Side-chain changes in a minibinder for adenine phosphoribosyltransferase

The binder covers a surface of bacterial adenine phosphoribosyltransferase made largely of loops and strands, where aromatic and aliphatic side chains lie among charged ones. The structures and binding effects described here may be plausible, but all are computed rather than measured.

Target sequence: MNLRHYVRDIPDYPKKGITFFDITPILSTPKAFRYVIDQLYEKYKDCGADKIVAADARGFIFGAPLALKMGIGFVPIRKPGKLPYKNRCVTYDLEYGSDTLCMHVDAIEQGDKILMIDDLLATGGTAEGMIKLIREAGGEIVGAGFVIQLSFLDGDEVMRAADVKHDFLIGID

Starting binder, 69 residues: SEEEVREYKYDNIYELIKSKLKKGVKITNKLFKKITKEVFEQLEKEGLDLSGVEQEGIKMMFRAFKKNQ

In silico complex, binder last:
């Protein structure tokens, strides 16, 4: 299957001269959505992960089905105020503004092997925040999988600097 | 209309970023992020409502700037 065919190119959005890449056809097309999960499964089925960690909200779309298919636990990372009970949080910078990621203090046990899953690797800021949360909880990151990498950005350098091996299914130059 | 408001917001961001990018200087992710932060702070101080501006739209602007080098 050619996944790139299920990424809709929207010309002149959000303004004239810009092309926006819309992934919703992957989600609405059962064979494409299954293919994404199956490709991530083939990549990570033998990585030895105990749990998948994914961020709110689009990371959940791919992380939860993959955790189910792999027969392992799923740990959501959410924005502040979305997780009752005790939280661990980290704040990181975006292109504009900042964001905060939180996880339950007991979601990861010391020595847990963690697979990170998200829809998009861009500048790597979200991934860097997730890495910090996981490692502070005593987790060992065994890999990171992304549906899309924005290859014109340096998210791959952030992952390499953090000593996290990553993969993606679709590169956008 | 919503489309006109969206395009106005992104046009202001685009033109101000463009004005801060020096000719002949390589556009790196670090430089773009720094300039974008300065632009947003300036526009908000000037009273432009930036609600509804998506991070992905800004990343695509960066792609456009890099392709035009």
């Amino acid at each position: 299957m050619n996944l790139r065919h299920y990424v809709r190119d929207i010309p002149d959005y959000p303004k004239k001269g810009i092309t926006f890449f819309d992934i919703t056809p992957i989600l609405s097309t059962p064979k494409a959505f299954r293919y994404v999960i199956d490709q991530l499964y083939e990549k990570y089925k033998d990585c030895g992960a105990d749990k998948i960690v994914a961020a709110d909200a689009r990371g959940f779309i791919f992380g939860a089905p993959l955790a189910l298919k792999m027969g392992i636990g799923f740990v959501p990372i959410r924005k502040p105020g979305k997780l009752p009970y005790k939280n661990r949080c980290v704040t990181y910078d975006l292109e504009y503004g900042s964001d905060t990621l939180c996880m339950h203090v007991d979601a990861i046990e010391q020595g847990d092997k963690i697979l990170m899953i998200d829809d998009l690797l861009a500048t790597g800021g979200t991934a860097e925040g997730m890495i910090k949360l996981i490692r502070e909880a005593g987790g060992e990151i065994v890999g990171a999988g992304f549906v899309i990498q924005l290859s014109f950005l340096d998210g791959d350098e952030v992952m390499r600097a953090a000593d996290v091996k990553h993969d993606f299914l679709i590169g956008i130059d | 209309s919503e489309e006109e408001v969206r395009e106005y917001k992104y046009d202001n961001i685009y033109e101000l970023i463009k004005s801060k990018l020096k000719k002949g200087v390589k556009i790196t992710n670090k430089l773009f992020k720094k300039i974008t932060k300065e632009v947003f702070e300036q526009l908000e101080k000037e009273g432009l409502d930036l609600s509804g501006v998506e991070q992905e739209g800004i990343k695509m602007m960066f792609r456009a700037f890099k392709k035009n080098q």

The binder's helix 1 lies along the target's loop from Tyr13 to Lys15. Helix 2 reaches the target's Leu94 to Tyr96 and Asp154, while helix 3 covers its Phe20, Phe21, Leu150, Phe152 and Leu153. Each mutant is made from the running best, initially the starting binder, and compared with it.

In this binder, Y14Q with E56T is predicted to reduce binding. The binder's Tyr14 in helix 1 rests against target Lys15, and its Glu56 in helix 3 touches target Phe20 and forms a salt bridge with target Arg58. Threonine is short and uncharged, so losing that bridge is a plausible cost, although the mutant has no reliable pose to inspect.

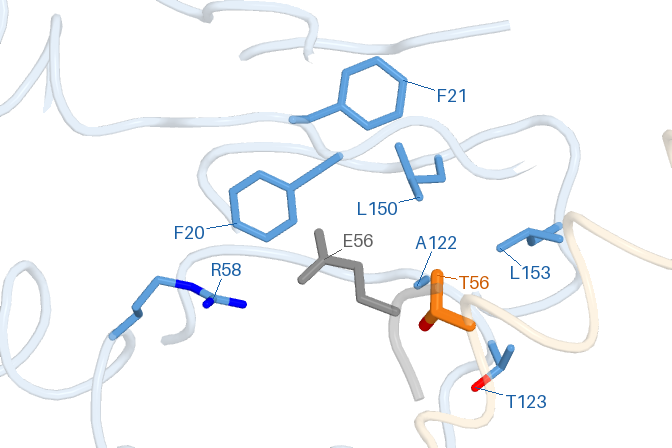
E56T near target Phe20 and Arg58, with the old side chain gray, the new one orange and target residues blue. Throughout, dashed lines are the polar contacts of just the one model drawn; the text counts only contacts that most of the models share.

R6I with Y10L is flagged as probably looser than the running best in the prediction. In helix 1, binder Arg6 lies against target Tyr13 and Pro14 and hydrogen-bonds to the proline's backbone, while binder Tyr10 covers Pro14 and Lys15. The new contacts are uncertain, but shorter aliphatic side chains may cover this loop less well.

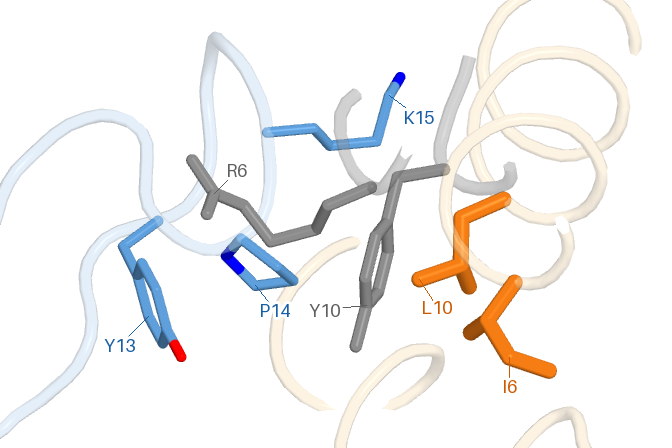
Y10L and R6I beside target Tyr13, Pro14 and Lys15.

In silico, Y10T with F40S should lower affinity for the target. The binder gives up the Tyr10 ring over target Pro14 and Lys15, and the Phe40 ring in helix 2 against target Tyr96. Small hydroxyl-bearing residues probably cannot replace those broad surfaces, and the mutant cannot be placed with confidence.

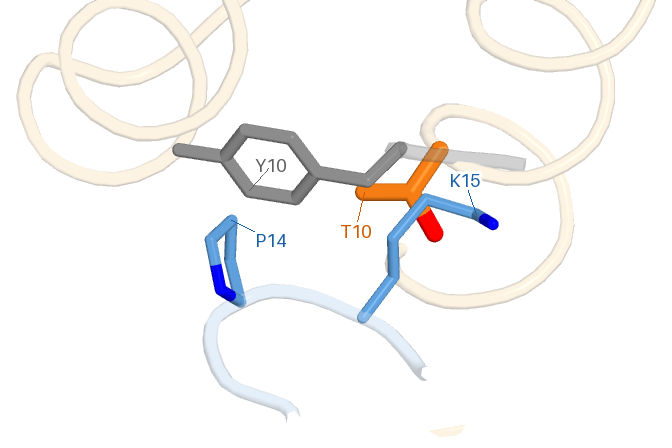
Y10T laid onto the earlier pose, beside target Pro14 and Lys15.

In this binder, R6L with M60I is expected to weaken binding. Binder Met60 in helix 3 nestles among the target's Phe20, Phe21, Leu150 and Phe152. Isoleucine branches near the backbone and may fit there less readily than flexible methionine. Leucine also removes the hydrogen-bonding group of binder Arg6, and without a dependable pose the cause stays open.

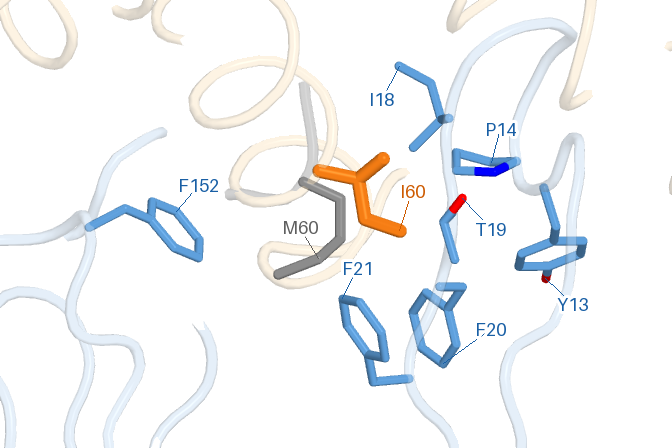
M60I overlaid on the earlier pose, near target Phe20, Phe21 and Phe152.

K33E with M60I is modelled as probably looser than the running best. Binder Lys33 in helix 2 lies along target Asp93, Leu94 and Glu95, where a glutamate could be repelled by the two acids. The placement is unresolved, and M60I could equally be responsible.

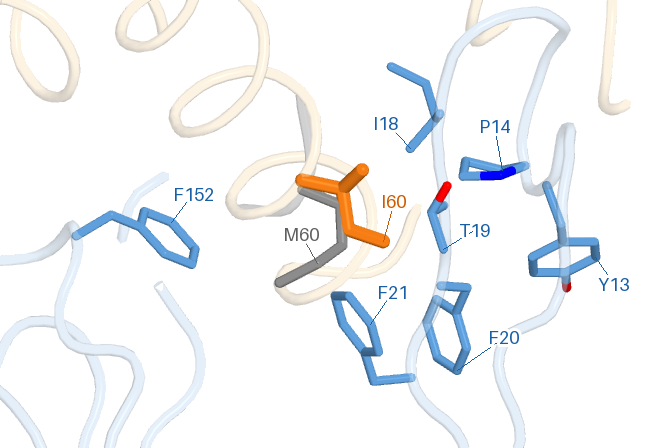
M60I set on the earlier pose, with target Ile18, Phe20, Phe21 and Phe152.

In silico, R63K with K66D should lower affinity. In helix 3, binder Arg63 leans on target Phe21 and Phe152 and hydrogen-bonds to the backbone of target Asp173, while binder Lys66 bonds to the Phe152 backbone. No clear pose emerges, but lysine lacks arginine's flat end group, and aspartate cannot donate a hydrogen bond as lysine does.

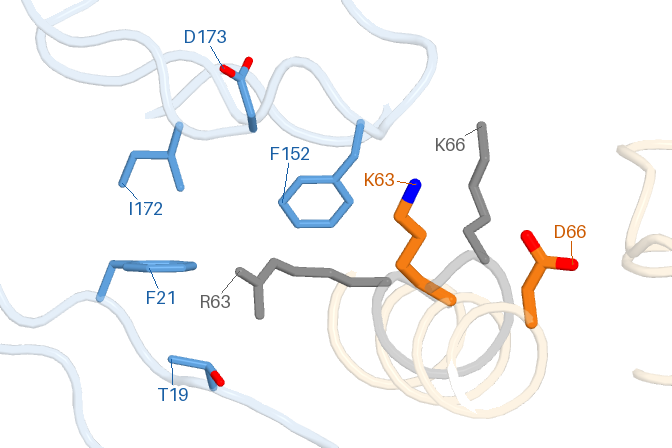
R63K and K66D near target Phe21, Phe152 and Asp173.

In this binder, F40M with M60W is predicted to reduce binding. The ring facing target Tyr96 goes, and a bulky double ring replaces the methionine beside target Phe20 and Phe21. Tryptophan may be too large there, though the model is too uncertain to show it.

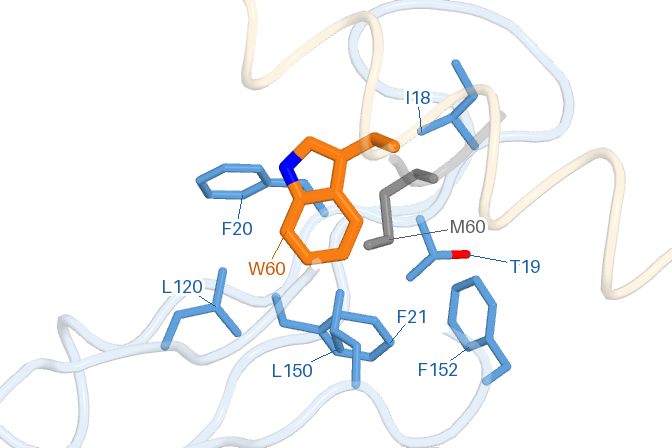
M60W among target Phe20, Phe21, Leu150 and Phe152.

The prediction flags F40D with I58Y as probably looser than the running best. Binder Ile58 in helix 3 only grazes target Glu95, and where a tyrosine would settle is unclear. At binder position 40, a small charged aspartate is probably a poor partner for the ring of target Tyr96.

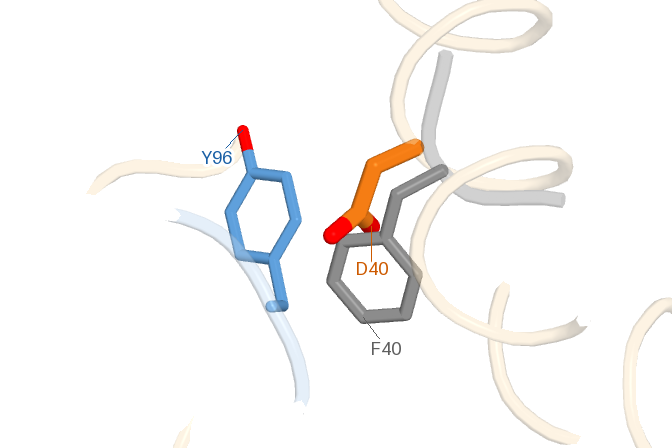
F40D laid onto the earlier pose, beside target Tyr96.

In silico, N29R with K33N should weaken binding. Binder Asn29 in helix 2 touches target Leu153 and hydrogen-bonds to target Asp154. Arginine needs more room there, while asparagine at 33 gives up length and positive charge beside target Glu95. Either could matter, and the new contacts cannot be read reliably.

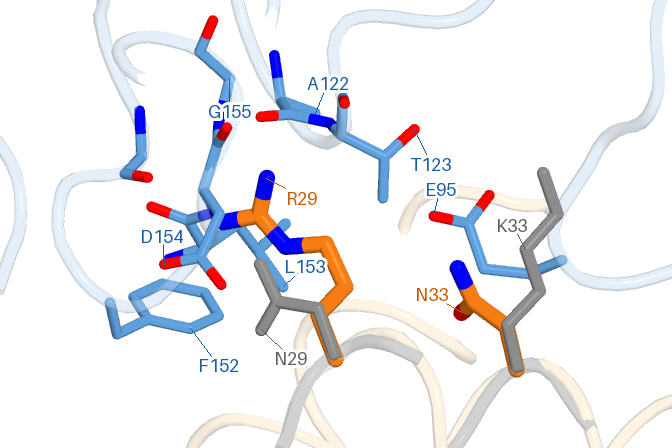
N29R and K33N overlaid on the earlier pose, near target Glu95, Leu153 and Asp154.

In this binder, N29L with F40I is expected to reduce binding. Leucine cannot hydrogen-bond to target Asp154, and isoleucine offers no ring to target Tyr96. The pose is again uncertain. Every replacement of binder Phe40 has accompanied a setback, which suggests that its ring matters, although none is isolated.

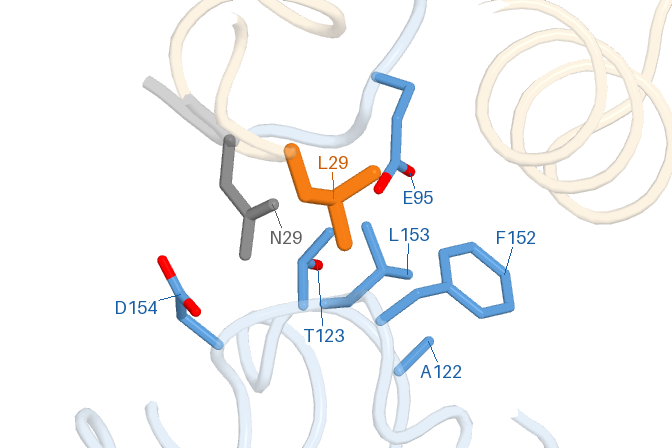
N29L set on the earlier pose, near target Leu153 and Asp154.

E7W with R63Y is modelled as probably indistinguishable from the running best. In helix 1, binder Trp7 keeps the glutamate's contact with target Lys15 and hydrogen-bonds to the target backbone at Asp12 instead of Lys16. Binder Tyr63 retains the arginine's aromatic neighbours and its bond to target Asp173, adding target Leu150 and Leu153. Losses elsewhere, including binder Asn29's bond to target Asp154, may offset these gains.

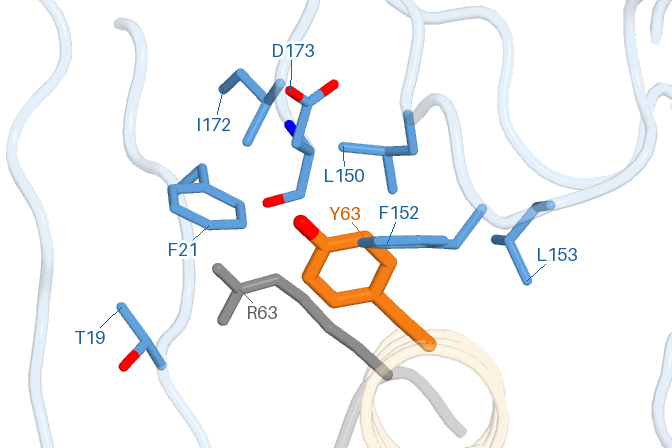
R63Y among target Phe21, Leu150, Phe152, Leu153 and Asp173.

In silico, R6E with K33R should not appreciably alter affinity. Binder Glu6 makes no lasting contact, so the arginine's hold on target Tyr13 and Pro14 seems dispensable here. Binder Arg33 keeps a positive charge by target Glu95 and hydrogen-bonds to the backbone of target Leu94, while binder Lys66 gains a salt bridge with target Asp154, perhaps in compensation. The starting binder remains the running best.

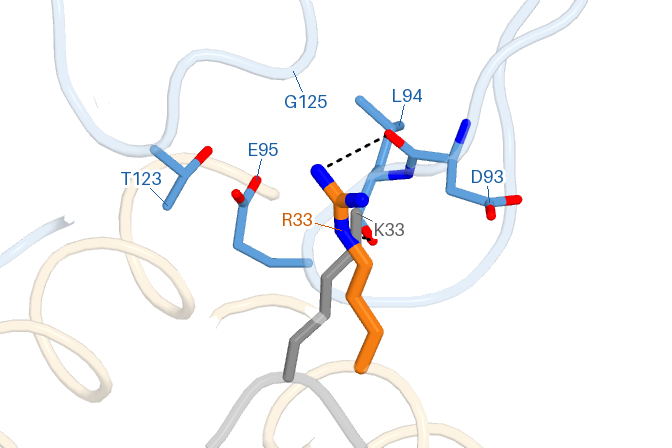
K33R beside target Asp93, Leu94 and Glu95.

In this binder, M61W with R63L is predicted to reduce binding. Binder Met61 in helix 3 rests on target Ile18, where tryptophan may be crowded. Leucine at 63 cannot make the bond to the target's Asp173 backbone that arginine and tyrosine share. No trustworthy pose confirms either explanation.

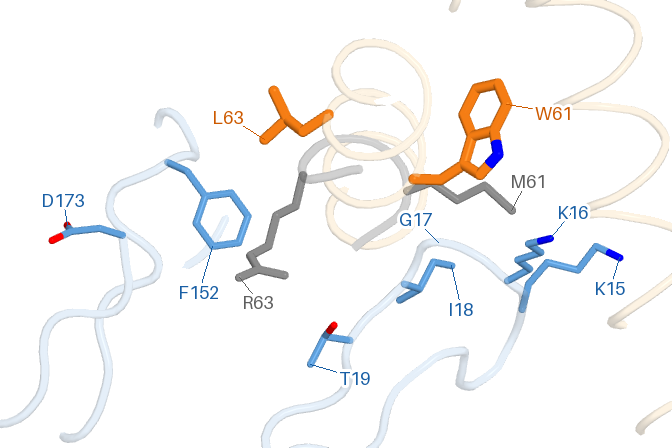
R63L and M61W near target Ile18, Phe152 and Asp173.

The prediction flags E44Q with K59F as probably far tighter than the running best. Binder Lys59 in helix 3 touches target Glu95, Ala122 and Leu153. Phenylalanine keeps these and adds target Thr123 and Leu150, suggesting that this largely nonpolar spot prefers a ring to a charge. In helix 2, binder Gln44 gives up the glutamate's hydrogen bond and packing with target Tyr96, which now bonds to the backbone of binder Val53. Binder Gln55 also switches its hydrogen bond from the Tyr96 backbone to target Glu95. Neither change is tested alone, and both carry forward in the new running best.

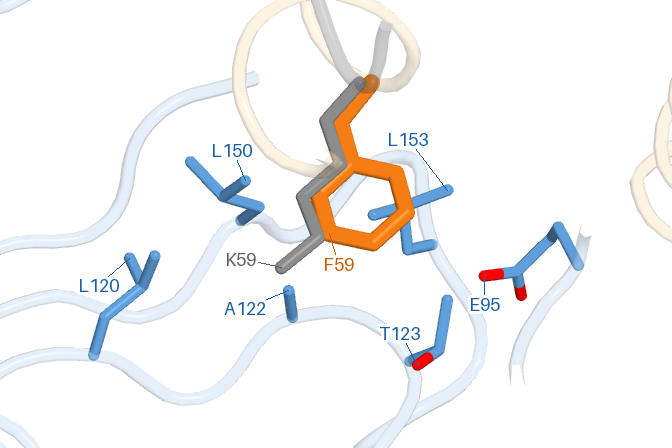
K59F among target Glu95, Ala122, Thr123, Leu150 and Leu153.

In silico, R6W with Q55M should lower affinity. Binder Trp6 only brushes target Tyr13 and loses the bond to target Pro14, and helix 1 sheds some packing against target Lys15. In helix 3, binder Met55 touches target Glu95 but lacks the glutamine's hydrogen bond to it and its contact with target Leu94. The added hydrophobic surface apparently does not repay these losses.

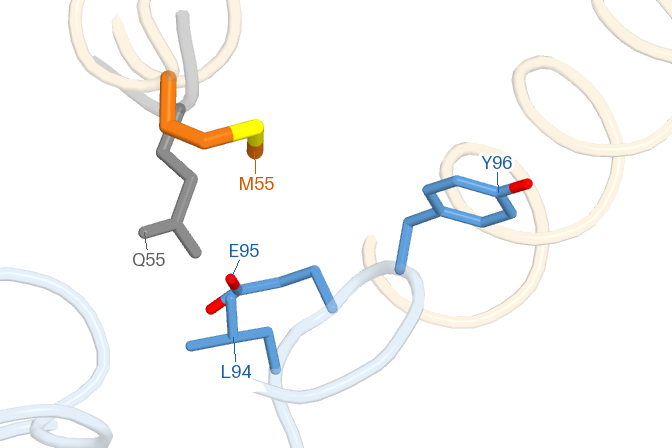
Q55M beside target Leu94, Glu95 and Tyr96.

In this binder, T36L with M60Y is predicted to boost binding. In helix 2, binder Thr36 touches target Glu95, and the longer leucine reaches target Tyr96 as well. Binder Tyr60 meets the same target residues as methionine, namely Phe20, Phe21, Leu150 and Phe152. A single ring may suit this cluster better than branched isoleucine or bulky tryptophan, though those came with different companion changes. The pair joins the running best.

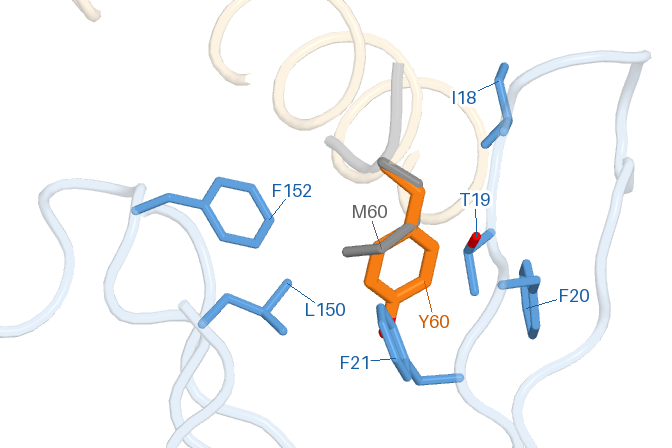
M60Y among target Phe20, Phe21, Leu150 and Phe152.

L50F with A64E is modelled as probably looser than the running best. Binder position 50, in a loop, has no persistent target contact before or after. In helix 3, binder Ala64 skims target Gly17 and Ile18, and glutamate presses against Ile18, while binder Gln55 loses target Leu94. A charge beside isoleucine may be unfavorable, but the contacts do not clearly explain the result.

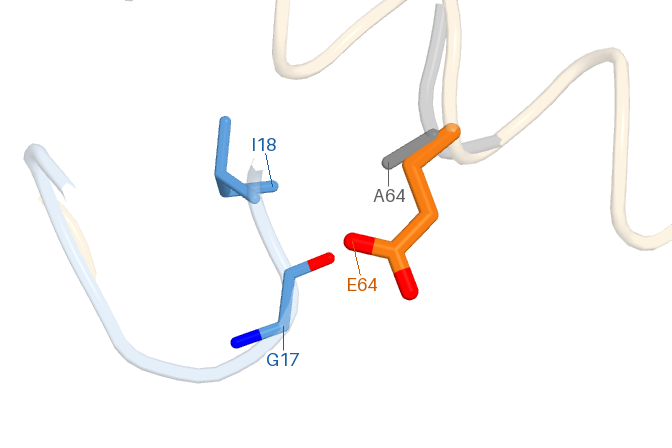
A64E beside target Gly17 and Ile18.

The overall best carries T36L, E44Q, K59F and M60Y, and is predicted to bind far better than the start, with a confidently modelled interface.

Final sequence: SEEEVREYKYDNIYELIKSKLKKGVKITNKLFKKILKEVFEQLQKEGLDLSGVEQEGIFYMFRAFKKNQ

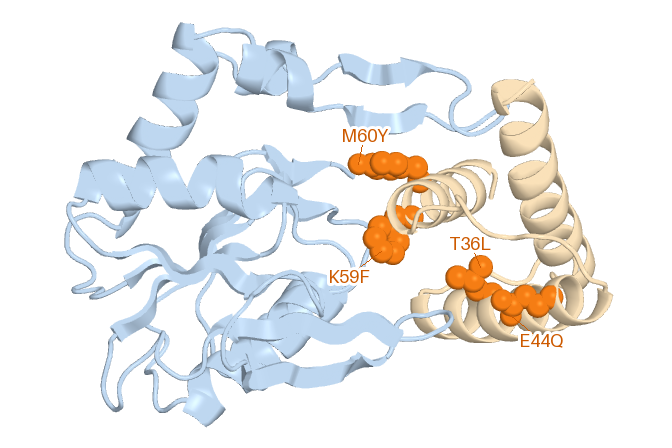
The whole final complex, with the target pale blue, the binder pale orange and the side chains that differ from the start as orange spheres.

For this target, the predictions favor an aromatic face on binder helix 3, with Phe59 against the target's Ala122, Thr123, Leu150 and Leu153, Tyr60 in its phenylalanine cluster, and Phe62 over its Phe152 and Leu153. On helix 2, they favor Leu36 and the Phe40 ring against target Tyr96, and on helix 1, the Tyr10 ring over target Pro14 and Lys15. Because the changes come in pairs, each preference is an inference.

Around that core, the predictions favor matched polar groups on the binder: Glu56 for target Arg58, Gln55 for target Glu95, lysine or arginine at 33, and a flat hydrogen-bond donor such as arginine or tyrosine at 63. They argue against removing the binder's rings at 10 and 40, placing isoleucine or tryptophan at 60, and introducing acids at 33, 64 or 66.